The target is a FAS1-like dehydratase domain-containing protein from Streptomyces.

Target sequence: MAPDAAYTGRLFHSAEPYLATRTDIRAFAEAVRDPNPVYRDPAAARALGYADIIAPPTFVVTVAGMVTRTLLEDPGFGFDTTQAIHHSQRVVPRRPIVAGDQLSTTSVLERLERVGGYHRLTLRSEVRDEDGGDVCTVVTVVLGP

Starting minibinder sequence: MNEKAYFIVDVIAEDGKAKSFPIEFEGDDKVYLYVPKKDADEELVEEAAEIAKELFIEEFGDDKFEFKVIFED

Computed backbone of the complex, before any changes:
Amino acid sequence: MAPDAAYTGRLFHSAEPYLATRTDIRAFAEAVRDPNPVYRDPAAARALGYADIIAPPTFVVTVAGMVTRTLLEDPGFGFDTTQAIHHSQRVVPRRPIVAGDQLSTTSVLERLERVGGYHRLTLRSEVRDEDGGDVCTVVTVVLGP
Amino acid sequence: MNEKAYFIVDVIAEDGKAKSFPIEFEGDDKVYLYVPKKDADEELVEEAAEIAKELFIEEFGDDKFEFKVIFED
Repeated sequence: MAPDAAYTGRLFHSAEPYLATRTDIRAFAEAVRDPNPVYRDPAAARALGYADIIAPPTFVVTVAGMVTRTLLEDPGFGFDTTQAIHHSQRVVPRRPIVAGDQLSTTSVLERLERVGGYHRLTLRSEVRDEDGGDVCTVVTVVLGP
Repeated sequence: MNEKAYFIVDVIAEDGKAKSFPIEFEGDDKVYLYVPKKDADEELVEEAAEIAKELFIEEFGDDKFEFKVIFED
């Protein structure tokens, strides 16, 4: 079944702020094999002027994914995530995520296109801190049936 | 600090799991795809390479570039 174009332009919001924890940040740094001590050792991060450890720049993809997944897995949308061929992510940080940040995300399906025998989805996510300050923009492109 | 964009390609392996490969654009004419050796399946790398090239063309509007895969361990 084809994805429902009526979802284009619909905003999806995080239900509650995501708390960026040391545990989550360290796990991500290990998964991407980045040994930089600023991602693990608060003293190293404080030496650079941060209040606590910071996340690697692409950590935010997991944060935005909590919201974009709501759209992608919505039965009414009609996209089968298990049949996705590939996706790409463009990550534009405004500042590092610091442990203790409470992050809110708003995502939108900007574009739904038919490309050959597939559909290409373009999703934009804006991640903000609890003061409304910009943290990161993530653009996710998904190709699937 | 200057804002910088980071690019990632996710390709779906035979086990249904996504493998993520970072992309680096150098200047206006070079594309590097970083592949961990443990994930260096020829078919997956070829698929990721095509996506990386498409991302470069979309970002710069130019299909003239050097492309290289960097295997890491």

All structures here are modeled, and the effects on binding are estimates drawn from them that no experiment has tested.

## Round 1: F7Y/E72R

What does F7Y/E72R do to the starting binder?

Predicted affinity is about the same, so the starting design remains the current lead. On the binder's first strand, Y7 rests against target R90 as phenylalanine did and adds a hydrogen bond to it. On the fourth strand, where E72 had no steady partner, R72 lies against target R33 and hydrogen-bonds to the backbone of target V32. The added contacts bring no evident benefit.

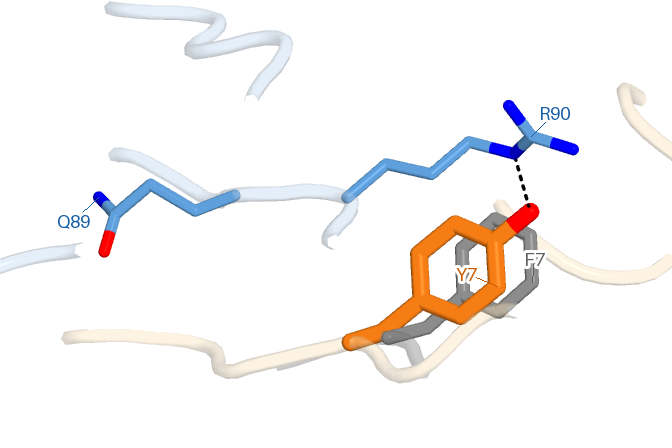
Binder mutation F7Y is shown near target Q89 and R90, with the old side chain gray, the new one orange and target residues blue. In every panel, a dashed line is a polar contact in that particular model; the discussion ignores those that don't recur across predictions.

## Round 2: F7V/I12R

How does the first strand respond to F7V/I12R?

The result is a predicted loss, and the pair is dropped. Binder F7 lay against target R90, while I12 grazed target A84 and I85. The variant cannot be placed reliably, so its contacts are unknown. Valine may offer the arginine too little surface, but the new charge at position 12 could also be responsible.

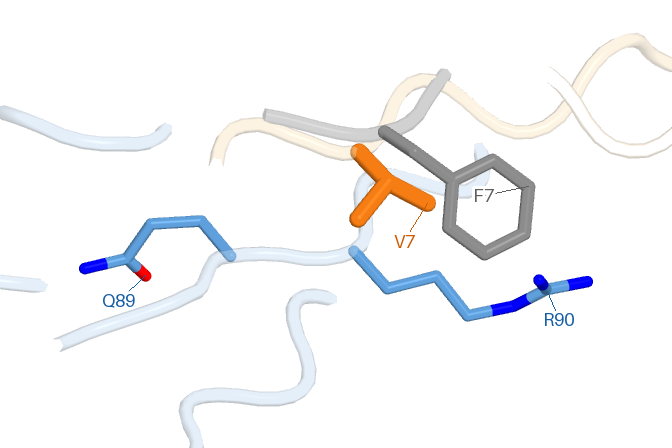
Binder mutation F7V is shown with target Q89 and R90.

## Round 3: Y6V/F7Q

What happens when Y6V/F7Q replaces neighboring aromatic residues?

Predicted affinity decreases, and the current lead stays. Binder Y6 sat against target P57 and P93, its backbone hydrogen-bonded to that of target V91, while F7 met target R90. No dependable arrangement emerges for the variant. Aromatic rings pair well with proline and arginine, so losing either ring could matter.

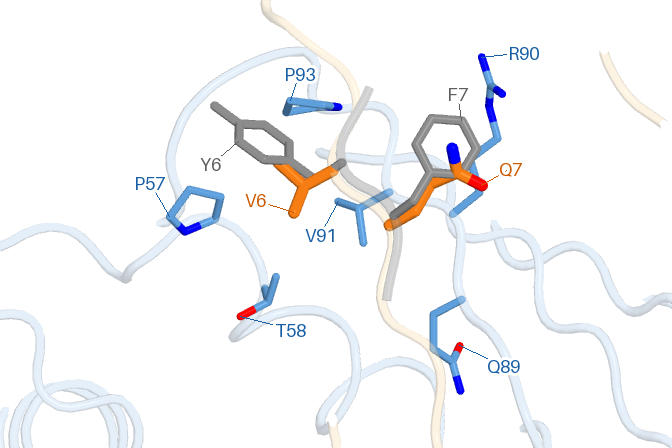
Binder mutations Y6V/F7Q appear among target P57, T58, Q89, R90, V91 and P93.

## Round 4: E3S/Y6K

Which way does E3S/Y6K move the prediction?

This variant is less likely to bind, by the model, and is set aside. Serine removes the charge that binder loop residue E3 used in a salt bridge with target R94, and lysine replaces the ring that met target P57 and P93. The new contacts are uncertain, though a flexible, charged chain is plausibly a poor partner for prolines.

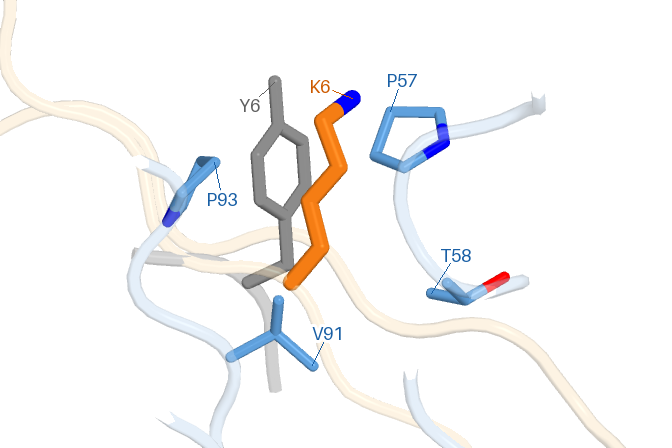
Binder mutation Y6K is drawn with target P57, T58, V91 and P93.

## Round 5: Y6W/D10S

How does Y6W/D10S compare with the current lead?

Predicted affinity is lower, so neither mutation is kept. Binder D10 lay against target H87, with a hydrogen bond between their backbones, and Y6 met the target prolines. The model cannot settle where the variant sits. Tryptophan, though aromatic, may be too bulky here, or serine may give up useful contact with the histidine.

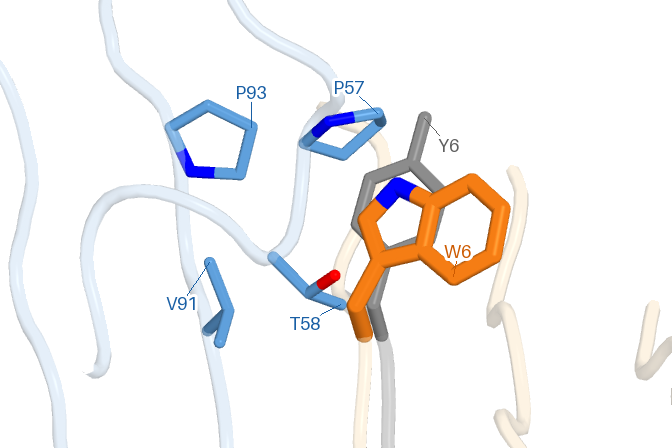
Target P57, T58, V91 and P93 are shown around binder mutation Y6W.

## Round 6: F7Y/I8L

What follows from F7Y/I8L, in the middle of the first strand?

It brings a predicted gain and becomes the current lead. Binder Y7 again adds a hydrogen bond to target R90. L8 keeps isoleucine's contact with target T58 and its backbone hydrogen bond to target Q89, but no longer presses against Q89. Since F7Y was part of a neutral pair in round 1, leucine's shape may be what helps, though neither mutation is tested alone.

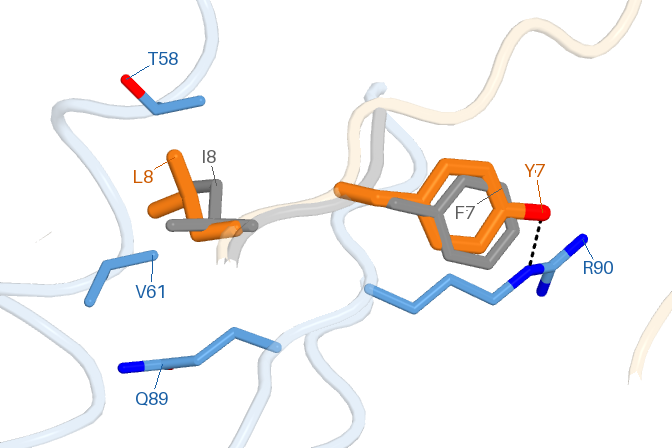
Binder mutations F7Y/I8L are shown with target T58, V61, Q89 and R90.

## Round 7: E3S/Y6A/P36G

What is the effect of E3S/Y6A/P36G, which shrinks three side chains?

Predicted affinity decreases sharply, and the variant is discarded. In the current lead, binder E3 touches target V92, Y6 covers target P57 and P93, and third-strand P36 has no steady partner. The variant has no trustworthy placement. Every replacement of Y6 so far accompanies a predicted loss, suggesting that its ring matters, although other mutations always come along.

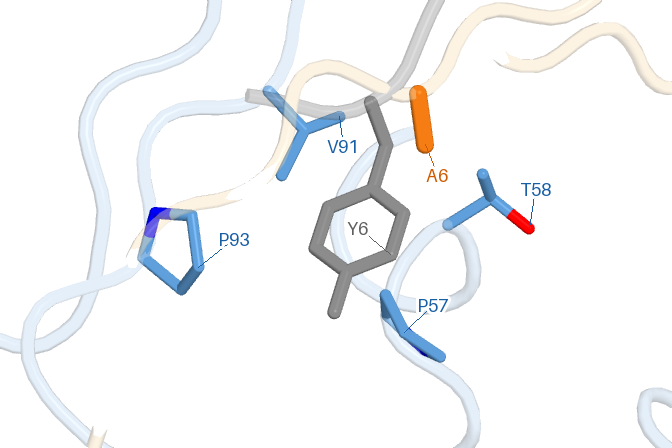
Binder mutation Y6A is seen beside target P57, T58, V91 and P93.

## Round 8: K4E/D10E

Does introducing glutamates with K4E/D10E make a difference?

Predicted affinity is essentially unchanged, and the current lead stands. Binder loop position 4 only brushes target V91, V92 and P93 with either charge. E10 retains the contact and backbone hydrogen bond with target H87 but loses aspartate's hydrogen bond to target Q89, which therefore seems dispensable.

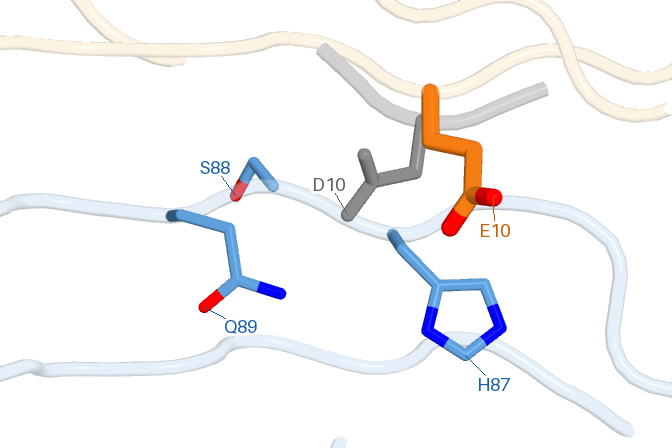
Binder mutation D10E is drawn beside target H87, S88 and Q89.

## Round 9: A5V/A18L

How does the binder fare when A5V/A18L enlarges two alanines?

Predicted affinity increases, and both mutations carry forward. Binder V5 keeps alanine's contact with target R90 and also reaches target V92. On the second strand, L18 meets target H86, where A18 had no lasting contact. Binder L8 also settles against target V61. The added nonpolar surface probably fills out the interface, though each mutation's share is unknown.

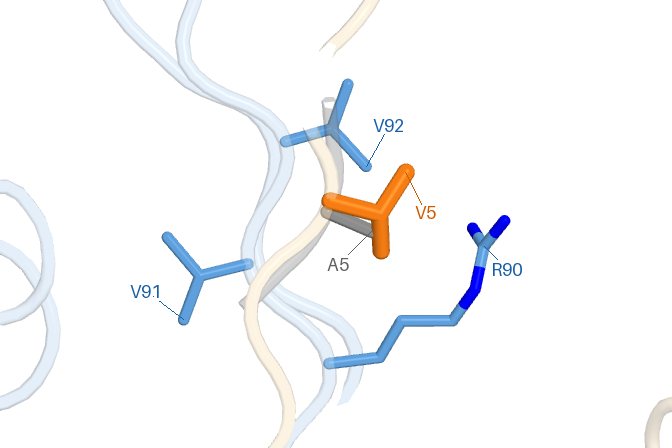
Binder mutation A5V appears with target R90, V91 and V92.

## Round 10: V9T/S20I

What comes of V9T/S20I, on the first and second strands?

A large predicted loss follows, leaving the current lead in place. Binder V9 only skimmed target H87 and S88, as S20 did target Q89, and the variant's position is unresolved. Such light contacts do not explain so large an effect. One possibility is that the mutations disturb the binder's own fold.

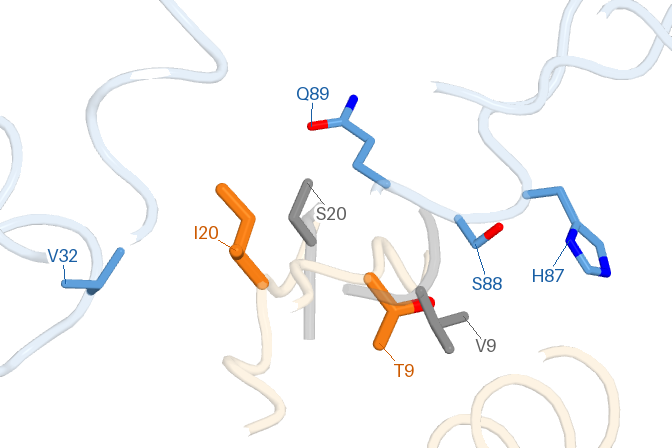
Binder mutations V9T/S20I are shown with target V32, H87, S88 and Q89.

## Round 11: V9M/D73T

Where does V9M/D73T leave the design?

It is far less likely to bind, by the model, and is not retained. Binder V9 lay at the margin of target H87 and S88, and the terminal D73 used its backbone to hydrogen-bond with target R33. The new contacts cannot be read reliably. Together with round 10, this hints that the strand needs valine's compact, nonpolar shape, without isolating it.

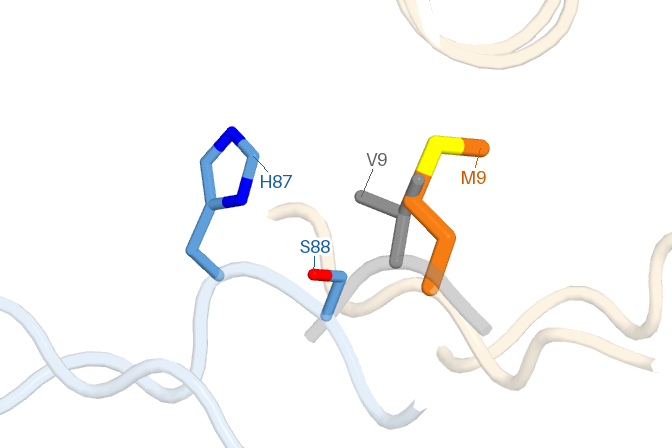
Target H87 and S88 are drawn beside binder mutation V9M.

## Round 12: E3V/I51Q/D73W

What does the model make of E3V/I51Q/D73W?

Predicted affinity is much lower, and all three are dropped. Binder E3 touched target V92 and formed a salt bridge with target R94, helix residue I51 leaned on target H87, and the D73 backbone bonded to target R33. With no convincing placement for the variant, the lost charge, a more polar helix face and the bulky tryptophan all remain possible causes.

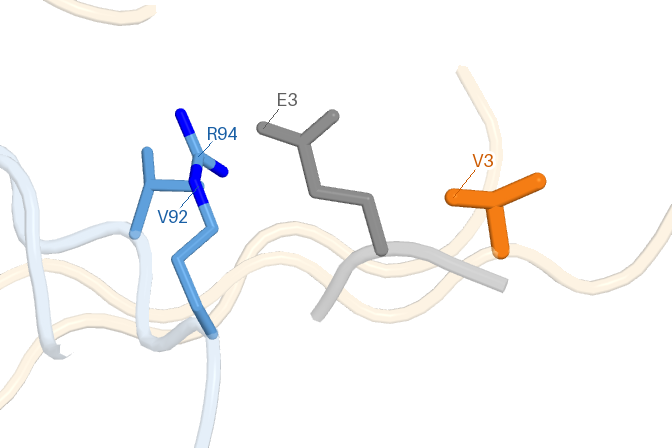
Binder mutation E3V is overlaid on the earlier design's pose, beside target V92 and R94.

## Round 13: E59Q/D73Q

What happens when E59Q/D73Q turns two acids into amides?

There is no clear predicted gain or loss, so the current lead is kept. Binder helix residue E59 was only marginally in touch with target R90, and Q59 has no steady partner. Q73 preserves the hydrogen bond to target R33, understandably, since it comes from the binder's backbone. Binder E3 loses contact with target V92 at no apparent cost.

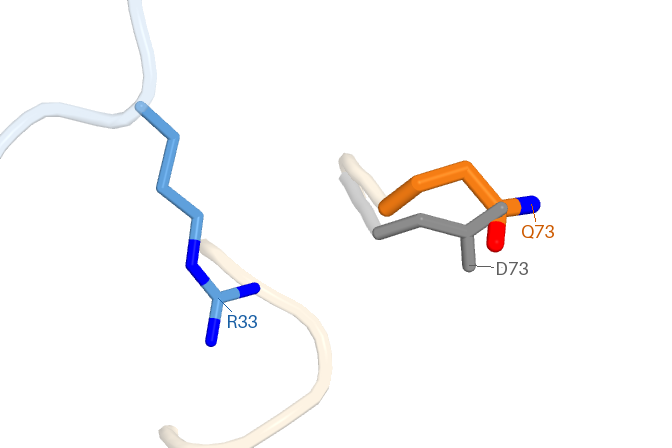
Binder mutation D73Q is shown next to target R33.

## Round 14: M1S/P36L

How does M1S/P36L affect the design?

The variant is more likely to bind, by the model, and takes over as the current lead. Binder position 1 has no steady target contact before or after. On the third strand, P36 only grazed target R33, whereas L36 nestles against both V32 and R33 of the target. Leucine's longer nonpolar reach is the likelier explanation, although the mutations are tested only together.

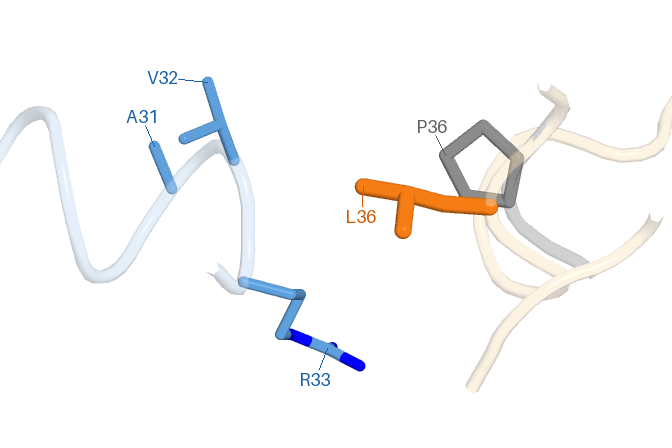
Binder mutation P36L appears beside target A31, V32 and R33.

## Round 15: V5D/K38Y

What results from V5D/K38Y, next to the target's arginines?

Predicted affinity decreases, so the pair is left behind. Binder D5 trades valine's nonpolar contact with target R90 for a salt bridge and still touches target V92. Loop residue Y38 lies against target R33 as lysine did, adding a hydrogen bond.

Elsewhere, binder L8 shifts from target V61 to Q89, D10 shifts from target H86 to H87, and target H86 loses binder I12 but gains I51. The new polar bonds may not repay this rearrangement or the cost of stripping water from aspartate.

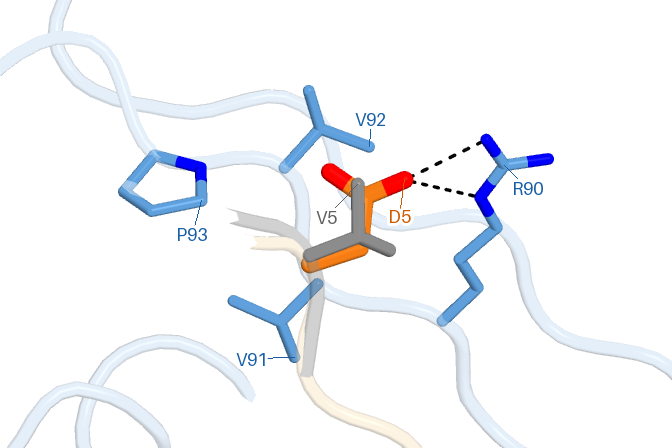
Binder mutation V5D is drawn with target R90, V91, V92 and P93.

## Round 16: L55F/F56H

How does the helix pair L55F/F56H fare?

It gives a large predicted loss and is not adopted. Binder L55 rested on target H87 and S88, while F56 had no steady target contact. The variant cannot be positioned with confidence. If F56 supports the binder's core, a polar histidine could unsettle the helix, but this round cannot separate the two mutations.

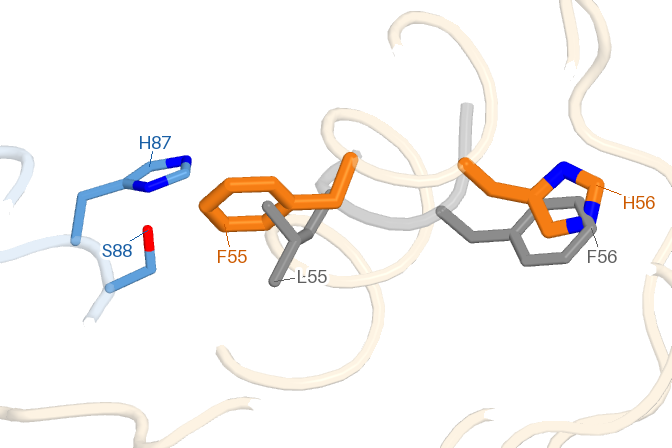
Binder mutations L55F/F56H are overlaid on the earlier design's pose, with target H87 and S88.

## Round 17: D10N/P22I/E72R

What does D10N/P22I/E72R do across three strands?

Predicted affinity is higher, making this the current lead. Binder N10 keeps the backbone pairing with target H87. Where aspartate leaned on target H86 and bonded to target Q89, asparagine hydrogen-bonds to the H86 backbone. Previously unengaged binder positions join in: second-strand I22 meets target V32, and R72 lies along target R33 and D34, forming a salt bridge with D34.

Target R90 gains a hydrogen bond from binder Y7 and a salt bridge from E59, and binder V9 meets target S88. Meanwhile, binder V5 leaves target V92, and L8 leaves target T58 and V61. Broader coverage of target residues 32 to 34 may help, though E72R was part of a neutral pair in round 1.

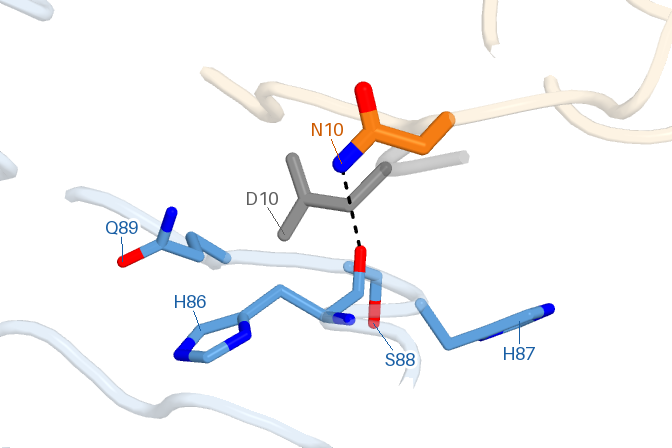
Binder mutation D10N is shown with target H86, H87, S88 and Q89.

## Round 18: K38E/L55F/D73N

How does K38E/L55F/D73N compare with the current lead?

The outcome is a predicted gain, and all three are kept. Binder K38 and L55 had no steady partners by this stage. Now E38 forms a salt bridge with target R33, plausibly benefiting from the reversed charge, and F55 rests on target S88. The N73 backbone hydrogen-bonds to target R33, which D73 only brushed.

Binder L8 regains target V61 and I22 reaches target T58, while V9 leaves target S88. Since F55 is accommodated here, the predicted loss in round 16 may reflect F56H or the different surrounding sequence.

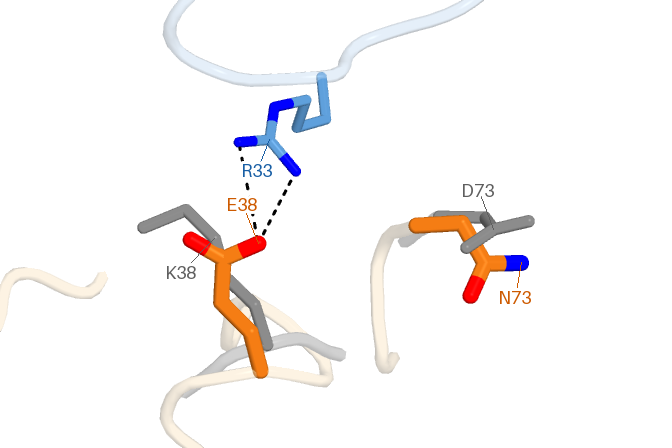
Binder mutations K38E/D73N are drawn with target R33.

## What the target wants

The round 18 design is the best overall, with a confidently modeled interface and far higher predicted affinity than the start.

Final sequence: SNEKVYYLVNVIAEDGKLKSFIIEFEGDDKVYLYVLKEDADEELVEEAAEIAKEFFIEEFGDDKFEFKVIFRN

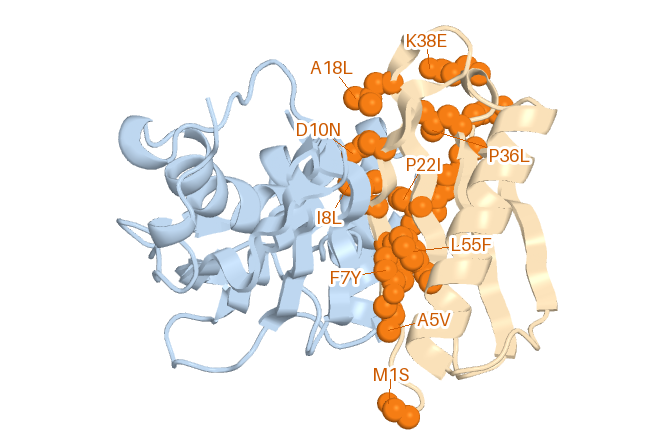
The whole final complex shows the target in pale blue and the binder in pale orange, with side chains that differ from the start as orange spheres.

The predictions favor a binder strand whose backbone at positions 6, 8 and 10 pairs with target V91, Q89 and H87. Along it, they favor Y6 against target P57 and P93, V5 and Y7 against target R90, nonpolar L8 and I12 against target V61 and I85, and a neutral amide at 10 near target H86. From the helix, F55 covers target S88 and E59 pairs with target R90, although that charge seemed dispensable earlier.

Around target V32, R33 and D34, the predictions favor nonpolar side chains at binder positions 22 and 36, an acid at 38 facing R33 and an arginine at 72 facing D34. Binder position 73 contributes through its backbone.

The model disfavors variants that replace binder Y6 or V9, remove the ring at 7, or put more polar residues at 5, 51 or 56. Each of those mutations came with others, so these cautions are inferences, and an added hydrogen bond or salt bridge does not by itself ensure a predicted gain.